# A minibinder against a Dubosiella substrate-binding domain

The target was a substrate-binding domain-containing protein from an uncultured Dubosiella species, and the sequence used may be just one domain of it. The site ran along a largely nonpolar helix, with a strand edge and a more polar patch nearby.

Target sequence: MQHDTETISVDNDNFSAAYDACKYLIEHGHKQIGYIGLDSSLAFSARRKQGYQMALLEHDLALTAGHCMEFDPTDEQKVQALHDMLTQKNRPTALLVVDDLLALAINQLCRQFGLHVPEDVSIVSFNNSVFAKLSIPSLTSVDIHARQLGIEAALQAINHLETPDLTPSKVIVPYSLVERDSVKTL

Starting binder, 67 residues: SREEKIKKYFKLFPTIFKSNEQFFINPELFKEAAYSYLKLVLGPDDDETLKKYVEEFIDYVFDDKLQ

This is the structural model for those sequences.
């Protein structure tokens, strides 16, 4: 479907957001960092996974087998895979989790596994939703600035539809990392 | 008309975020962006009226039968 609207886009730099989140964990001393994401066929998810991988590579850290997974807390095989990840000899000391709600589920499962956040496993999540604030401990989380994404989308839509500009725009909105209590410095 | 304007902006919003599919699987992120979008494209309205439009917008995007 090729419409004029396909040339207008507003997004975060998802690669850089995940890169910076992983770098934050590296700067706090973590060397074994896991990534827990969503289906990689989703474009934003694939770009975040790539950012995580690049942060490790640029800091001379290995991409360890079993440290990167797609997670669904209702899938018994995925829950077992998470347990295996967190109990193996070379387990991650920190996790980059693509969603705050998913991070809440992982925190609860960690407690069932005998692991505590942040003491045994650190977590950084995405979205900075109300779930990041309600978590115990509260989650360090990437804010994608959803209101700003909406405002910028509106400005581009108005320009496109009501005050025509023949040059379509592609806009990147900044993200930020909101520091809370889910990351231990090693 | 105002209805035609609303329809154009409803249709355009999801295409702007097509490569950022998280809005289509995370309703709270969608609501945050949709509220600020509609507030700006529709002009001044009270908060309750805008929240009503946001809910209609959610139905449009997440329900293939929005009419």
């Amino acid at each position: 479907m090729q419409h004029d609207t396909e040339t207008i886009s507003v997004d975060n730099d998802n690669f850089s957001a995940a890169y910076d989140a992983c770098k934050y964990l590296i700067e706090h001393g973590h060397k074994q960092i896991g990534y827990i994401g969503l289906d990689s066929s989703l474009a934003f998810s694939a770009r975040r996974k790539q950012g995580y991988q690049m942060a490790l590579l640029e800091h001379d850290l290995a991409l360890t087998a079993g440290h990167c997974m797609e997670f669904d807390p209702t899938d018994e095989q995925k829950v077992q895979a998470l347990h295996d990840m967190l109990t193996q000899k070379n387990r991650p000391t920190a996790l980059l989790v693509v969603d705050d709600l998913l991070a809440l589920a992982i925190n609860q499962l960690c407690r069932q596994f005998g692991l505590h956040v942040p003491e045994d496993v650190s977590i950084v999540s995405f979205n900075n939703s109300v779930f990041a604030k309600l978590s115990i401990p509260s989650l360090t989380s990437v804010d994608i600035h959803a209101r700003q994404l909406g405002i910028e989308a509106a400005l581009q839509a108005i320009n496109h539809l009501e005050t025509p500009d023949l040059t379509p725009s592609k806009v990147i909105v900044p993200y930020s990392l909101v520091e809370r209590d889910s990351v231990k410095t090693l | 008309s105002r209805e035609e304007k609303i329809k154009k902006y409803f249709k355009l919003f999801p295409t702007i975020f097509k490569s950022n599919e998280q809005f289509f699987i995370n309703p709270e992120l969608f609501k945050e962006a949709a509220y600020s979008y509609l507030k700006l494209v529709l002009g001044p309205d009270d908060d309750e009226t805008l929240k009503k439009y946001v809910e209609e917008f959610i139905d449009y995007v997440f329900d293939d039968k929005l009419q």

Every structure here was computed, and every verdict on binding is a prediction drawn from a modeled interface, never a measurement.

At the outset, the binder's first and third helices lay against the target helix from A146 to E162. Binder I16 made a backbone hydrogen bond with target V10 on the strand, and the binder's second helix reached toward target F44. At each step, a script swapped residues in the best binder so far, which we'll call the reference.

## The polar patch and the rim

Step 1 made the swaps T15->D and Q22->E, and predicted affinity rose. Binder position 15 only grazed the target before and after. At 22, glutamine had rested against target F44. Glutamate kept that contact and added a salt bridge to target R48 and a hydrogen bond to N127, although it came close to the like-charged D99. The new polar partners probably explain the gain, but the swaps were not tested separately. Both entered the reference.

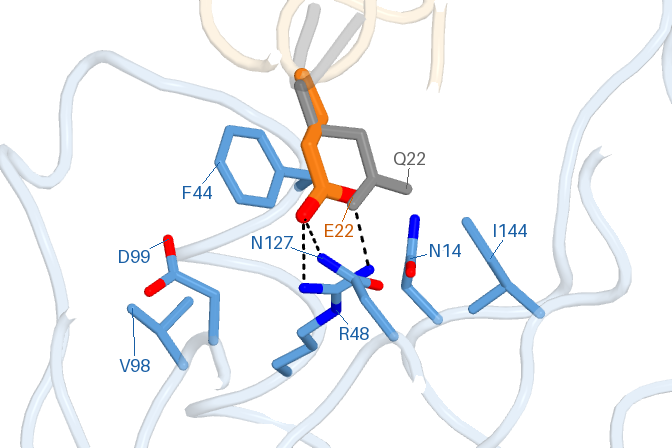
Binder Q22->E near target F44, R48, D99 and N127, with the old side chain gray, the new one orange and target residues blue. Throughout, dashed lines are the polar contacts of just the one model drawn; the text goes by what most predictions agree on, which may be fewer bonds.

Step 2 paired K18->S with E21->G and gave a far poorer predicted binder, with no reliable placement on the target. Binder K18, in a loop, had only brushed target H3. Binder E21 had lain against target L42 and hydrogen-bonded to the backbone of A43. Glycine removes such side-chain contacts and tends to loosen a helix, though either swap could have been responsible.

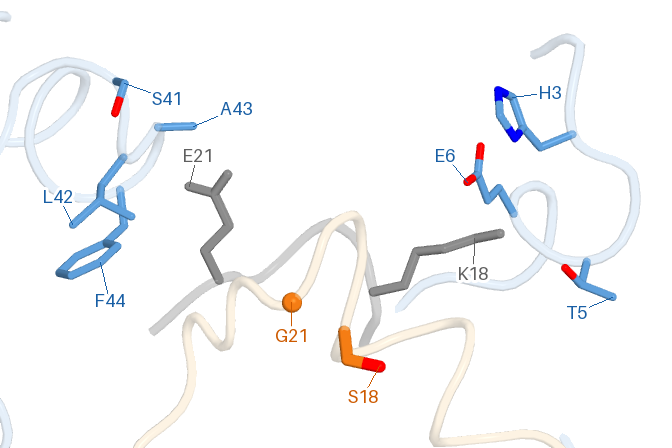
Binder E21->G and K18->S, overlaid on the reference pose near target H3, L42 and A43.

In step 3, K5->N and N26->H scored below the reference. Histidine at 26 gained packing and a hydrogen bond with target D99, where asparagine had merely skimmed N127. But position 5 gave up its salt bridge to target E162, and binder Y9 lost its hydrogen bond to that same glutamate. The losses apparently outweighed the gain, and the reference stayed.

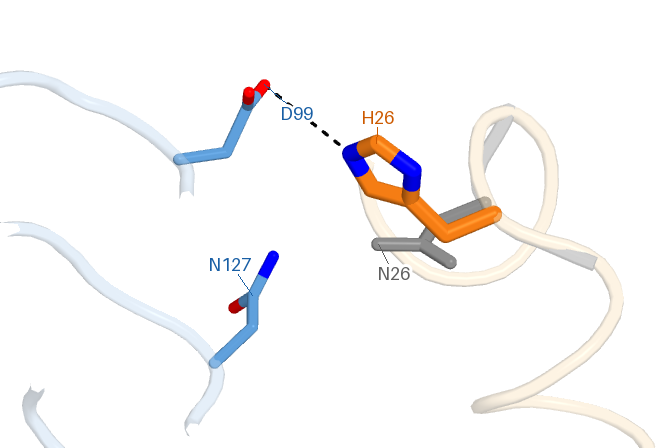
Binder N26->H beside target D99 and N127.

## Along the target helix

Step 4 combined Y35->R, S36->G and Y37->F, and the predicted effect was negative. Like the tyrosine before it, arginine at 35 lay against target R147, but now two positive charges sat together. Glycine at 36 lost serine's hydrogen bonds to the backbone of target R147 and I151, while phenylalanine at 37 kept tyrosine's packing partners. Binder E32 gained a salt bridge to target R147, but binder V41 lost its packing. Blame could not be pinned on any one swap.

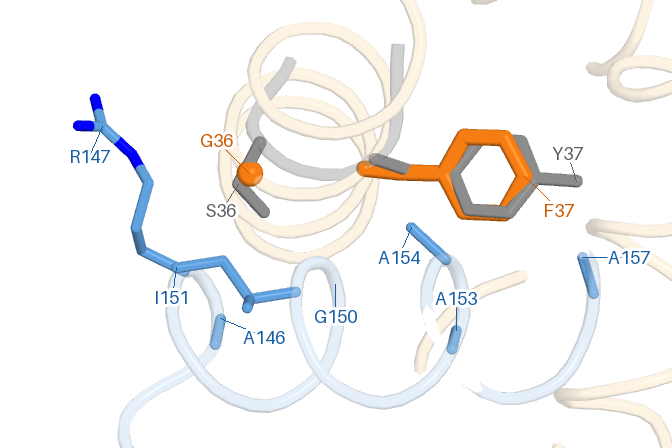
Binder Y37->F and S36->G along target R147, G150, I151, A153, A154 and A157.

Step 5 was F23->I alone, and predicted affinity rose sharply. Phenylalanine had leaned on target L149, whereas isoleucine hardly reached it. Elsewhere, binder L29 gained packing against target A146. Perhaps the smaller side chain let its neighbors settle better, but the contacts don't account for so large a gain. I23 was carried forward.

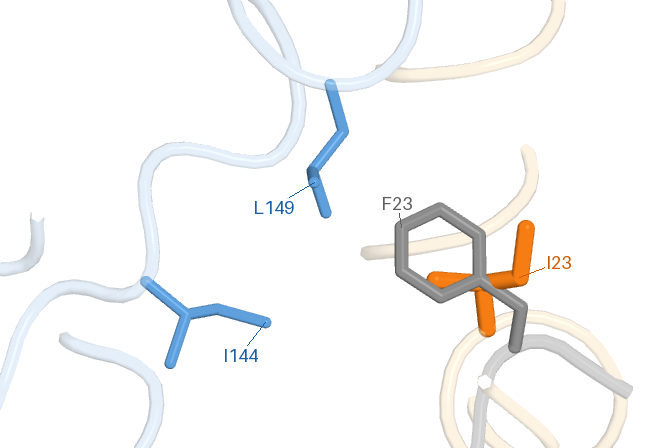
Binder F23->I near target I144 and L149.

With Y37->F and V41->Q in step 6, predicted affinity fell steeply. Both positions kept their partners, but a polar amide now lay against the nonpolar target A154 and I158, plausibly a poor substitute for valine. Binder S36 also lost its hydrogen bond to target I151, and binder L29 its contact with target A146. The pair was dropped.

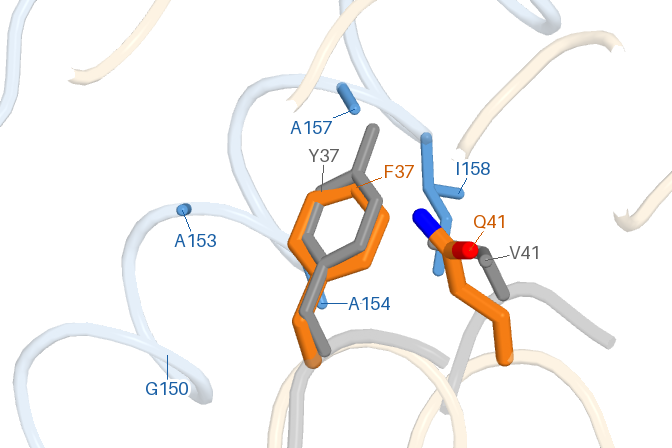
Binder Y37->F and V41->Q against target G150, A153, A154, A157 and I158.

## The strand edge and the nonpolar face

Step 7, N20->Y with V41->E, scored far below the reference, and the model could not settle on a complex. Binder N20 had hydrogen-bonded to target D11, an arrangement that a bulky ring might not reproduce. Glutamate at 41 would bring a charge to target A154 and I158. Together with the glutamine in step 6, this suggested that 41 prefers a nonpolar residue, though neither swap came alone.

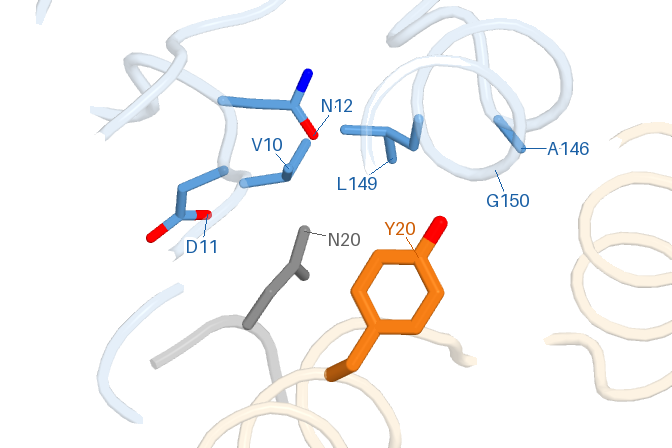
Binder N20->Y, overlaid on the reference pose near target V10, D11 and N12.

Step 8 brought L12->Y, N20->Q and A33->I, and this was a much poorer predicted binder, without a trustworthy pose. Binder L12 had nestled against target A157, H160 and L161, N20 had bonded to target D11, and A33 had lightly touched target A146 and G150. Every swap enlarged a side chain, so crowding is one possible reading.

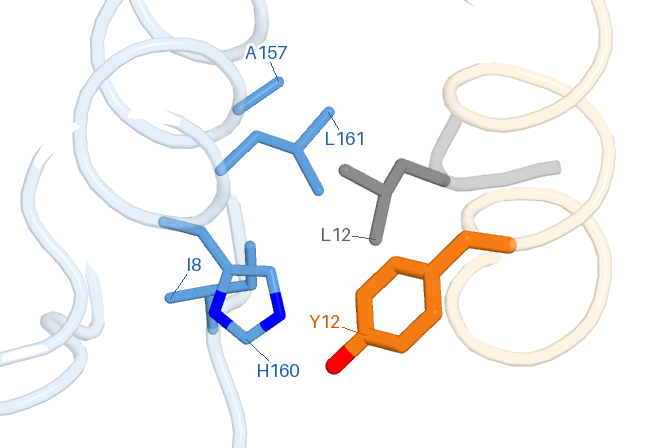
Binder L12->Y, overlaid on the reference pose among target I8, A157, H160 and L161.

The swaps in step 9 were K18->S, S36->G and L40->V. Predicted affinity dropped a long way, and the binder's position became uncertain. Glycine could not supply serine's side-chain hydrogen bonds to the target helix, and valine has less reach than the leucine that had covered target I151 and A154. Binder K18 had only grazed target I8, yet both variants that replaced it with serine had now lost their pose.

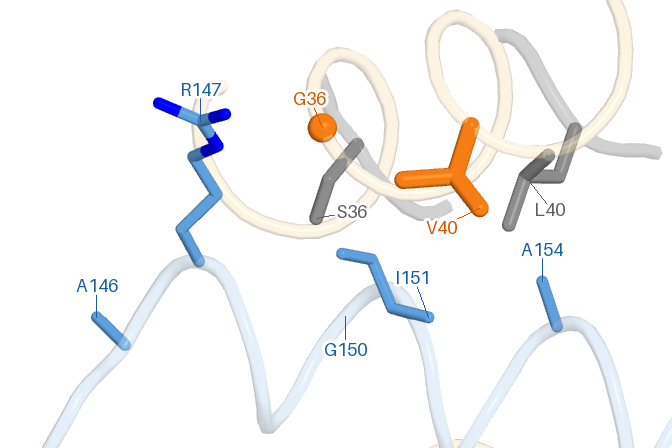
Binder L40->V and S36->G, overlaid on the reference pose near target R147, G150, I151 and A154.

Step 10 made only Y37->F, a swap expected to reduce affinity. The ring still lay across target G150, A153, A154 and A157, whose tiny side chains leave room for a flat aromatic group. Around it, binder L40 gained contact with target L155, but the binder lost its K5 salt bridge, its L29 contact with target A146 and its S36 hydrogen bond to target I151. Tyrosine's hydroxyl had shown no bond to the target, so its benefit may be indirect. Tyrosine stayed.

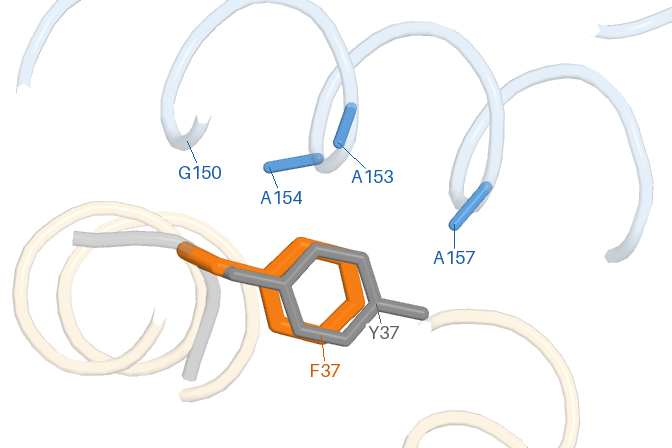
Binder Y37->F over target G150, A153, A154 and A157.

## Around target F44 and N127

For step 11, Y9->K, E22->F and S36->W, the predicted effect was strongly negative, and no convincing complex emerged. Binder Y9 had covered target A157, I158 and L161 while hydrogen-bonding to E162. Phenylalanine at 22 could not keep glutamate's bonds to target R48 and N127, and tryptophan probably needed more room than serine's spot against target G150 offered. Any of these could have done the damage.

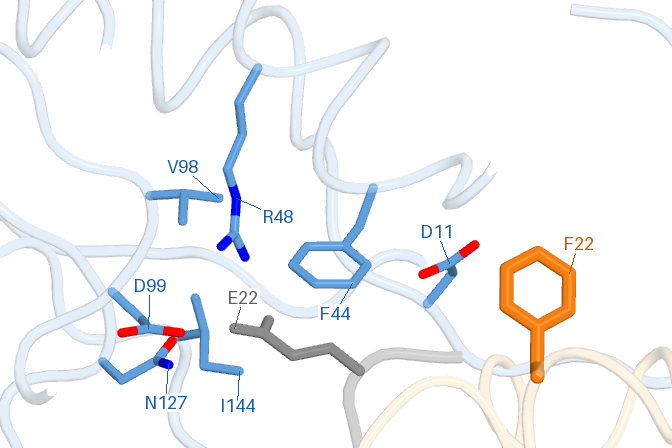
Binder E22->F, overlaid on the reference pose near target F44, R48, D99 and N127.

Step 12 introduced E21->D, I25->Y and Y35->K, and gave a better predicted binder. Glutamate at 21 had engaged target A43; the shorter aspartate packed against both A43 and F44 and hydrogen-bonded to their backbones. Isoleucine at 25 had touched target F44, and tyrosine extended that contact to L38 and L42. Position 35 had no lasting target contact either way. Better backbone bonding and wider nonpolar coverage are both plausible causes, and all three swaps joined the reference.

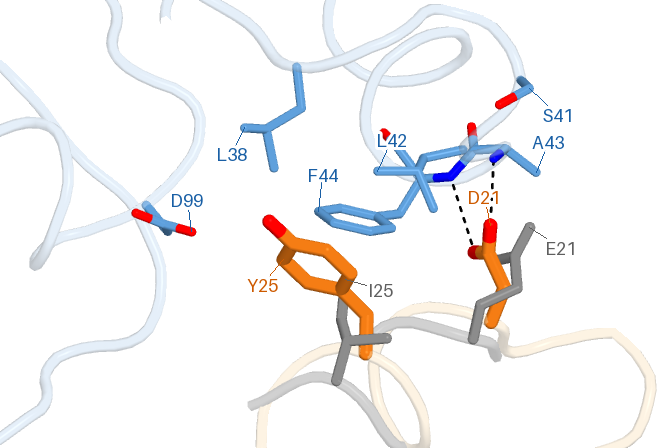
Binder E21->D and I25->Y beside target L38, L42, A43 and F44.

After L29->V and A33->G in step 13, predicted affinity fell heavily, and the binder could not be placed reliably. Binder L29 had rested on target N127 and I144, while A33 sat lightly by target A146 and G150. Both replacements are smaller and less favorable in a helix, so they may have weakened the binder's third helix as well as its packing.

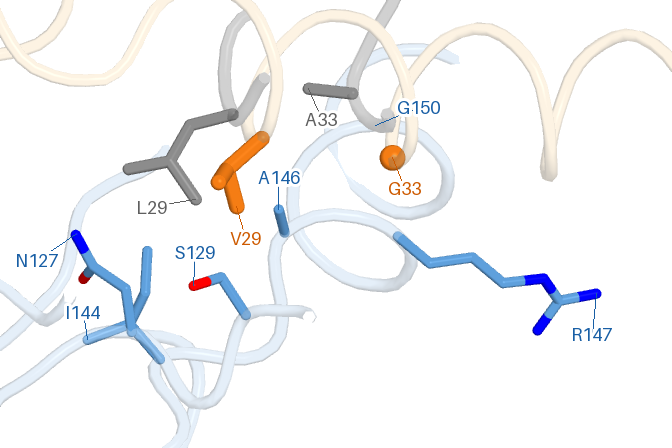
Binder L29->V and A33->G, overlaid on the reference pose near target N127, I144, A146 and G150.

## The target helix and the neighboring strand

Step 14, Y37->F with Y53->F, scored below the reference. Position 53, in the binder's fourth helix, stayed out of steady contact with the target. Phenylalanine at 37 kept its packing, but binder S36 again lost its hydrogen bond to target I151. The result echoed step 10.

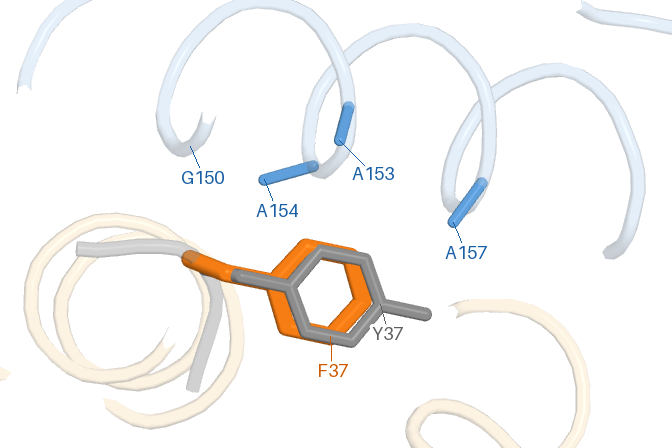
Binder Y37->F facing target G150, A153, A154 and A157.

Step 15 changed just K18->E. The result was a far poorer predicted binder, with no dependable pose. In this reference, the lysine hydrogen-bonded to the backbone of target I8. Charge repulsion alone would not cover the earlier variants with neutral serine, so lysine may contribute something that both replacements lack. Its earlier contacts had been faint, however, and the mechanism remains uncertain.

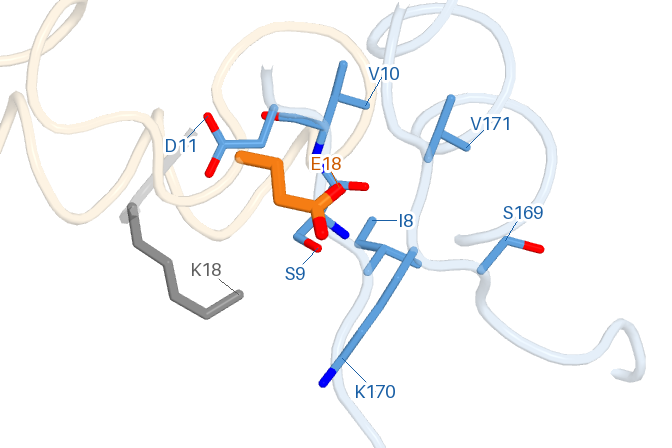
Binder K18->E, overlaid on the reference pose near target I8, S9, V10 and D11.

Step 16 joined S36->G, Y37->F and L40->V, and predicted affinity fell. Glycine lost serine's hydrogen bonds, and phenylalanine kept its partners. Valine still touched target I151 and A154 and added L155, but binder V41 came away from target A154 and I158. New contacts from binder K8 to target L161 and E162 apparently did not compensate. This variant kept a pose despite sharing two swaps with step 9, which hints that K18->S mattered there. The reference was unchanged.

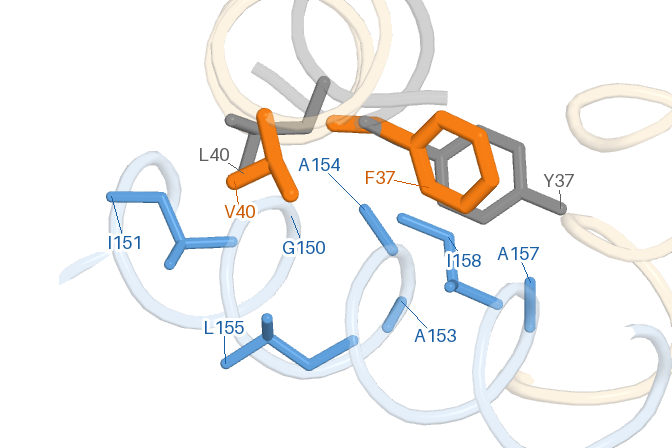
Binder Y37->F and L40->V along target G150, I151, A154, L155 and A157.

## The whole interface

The best design was the one from step 12, carrying T15->D, E21->D, Q22->E, F23->I, I25->Y and Y35->K. It was a far better predicted binder than the start, with a confidently modeled interface.

Final binder: SREEKIKKYFKLFPDIFKSNDEIFYNPELFKEAAKSYLKLVLGPDDDETLKKYVEEFIDYVFDDKLQ

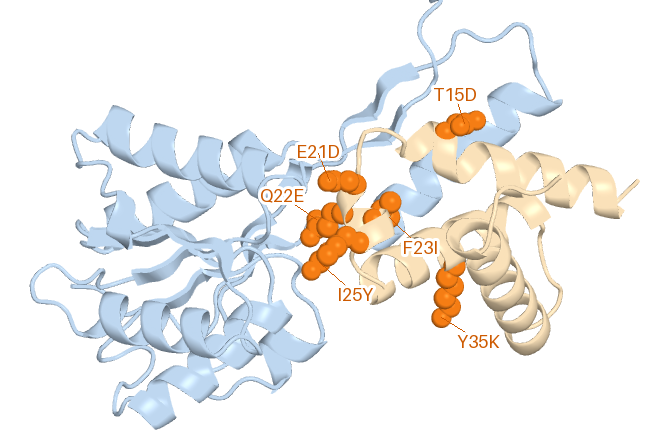
The final complex, with the target pale blue, the binder pale orange and side chains that differ from the start as orange spheres.

So what did this target want? Along its helix, the predictions favored nonpolar cover from binder L12, F17, L40 and V41, with tyrosines at 9 and 37 and a small hydrogen-bonding serine at 36. Binder L29 covered target I144. At the strand, the favored designs kept the I16 backbone bond, lysine at 18, and small polar residues at 19 and 20 beside target D11. Around target F44, they had aspartate at 21 for the backbone, glutamate at 22 for R48 and N127, and tyrosine at 25 for the nearby leucines.

The clearest predictions came from single swaps: prefer isoleucine to phenylalanine at 23, and avoid phenylalanine at 37 and glutamate at 18. Combined swaps argued more tentatively against polar residues at 41, glycine at 21, 33 or 36, and added bulk at 12, 20, 33 or 36.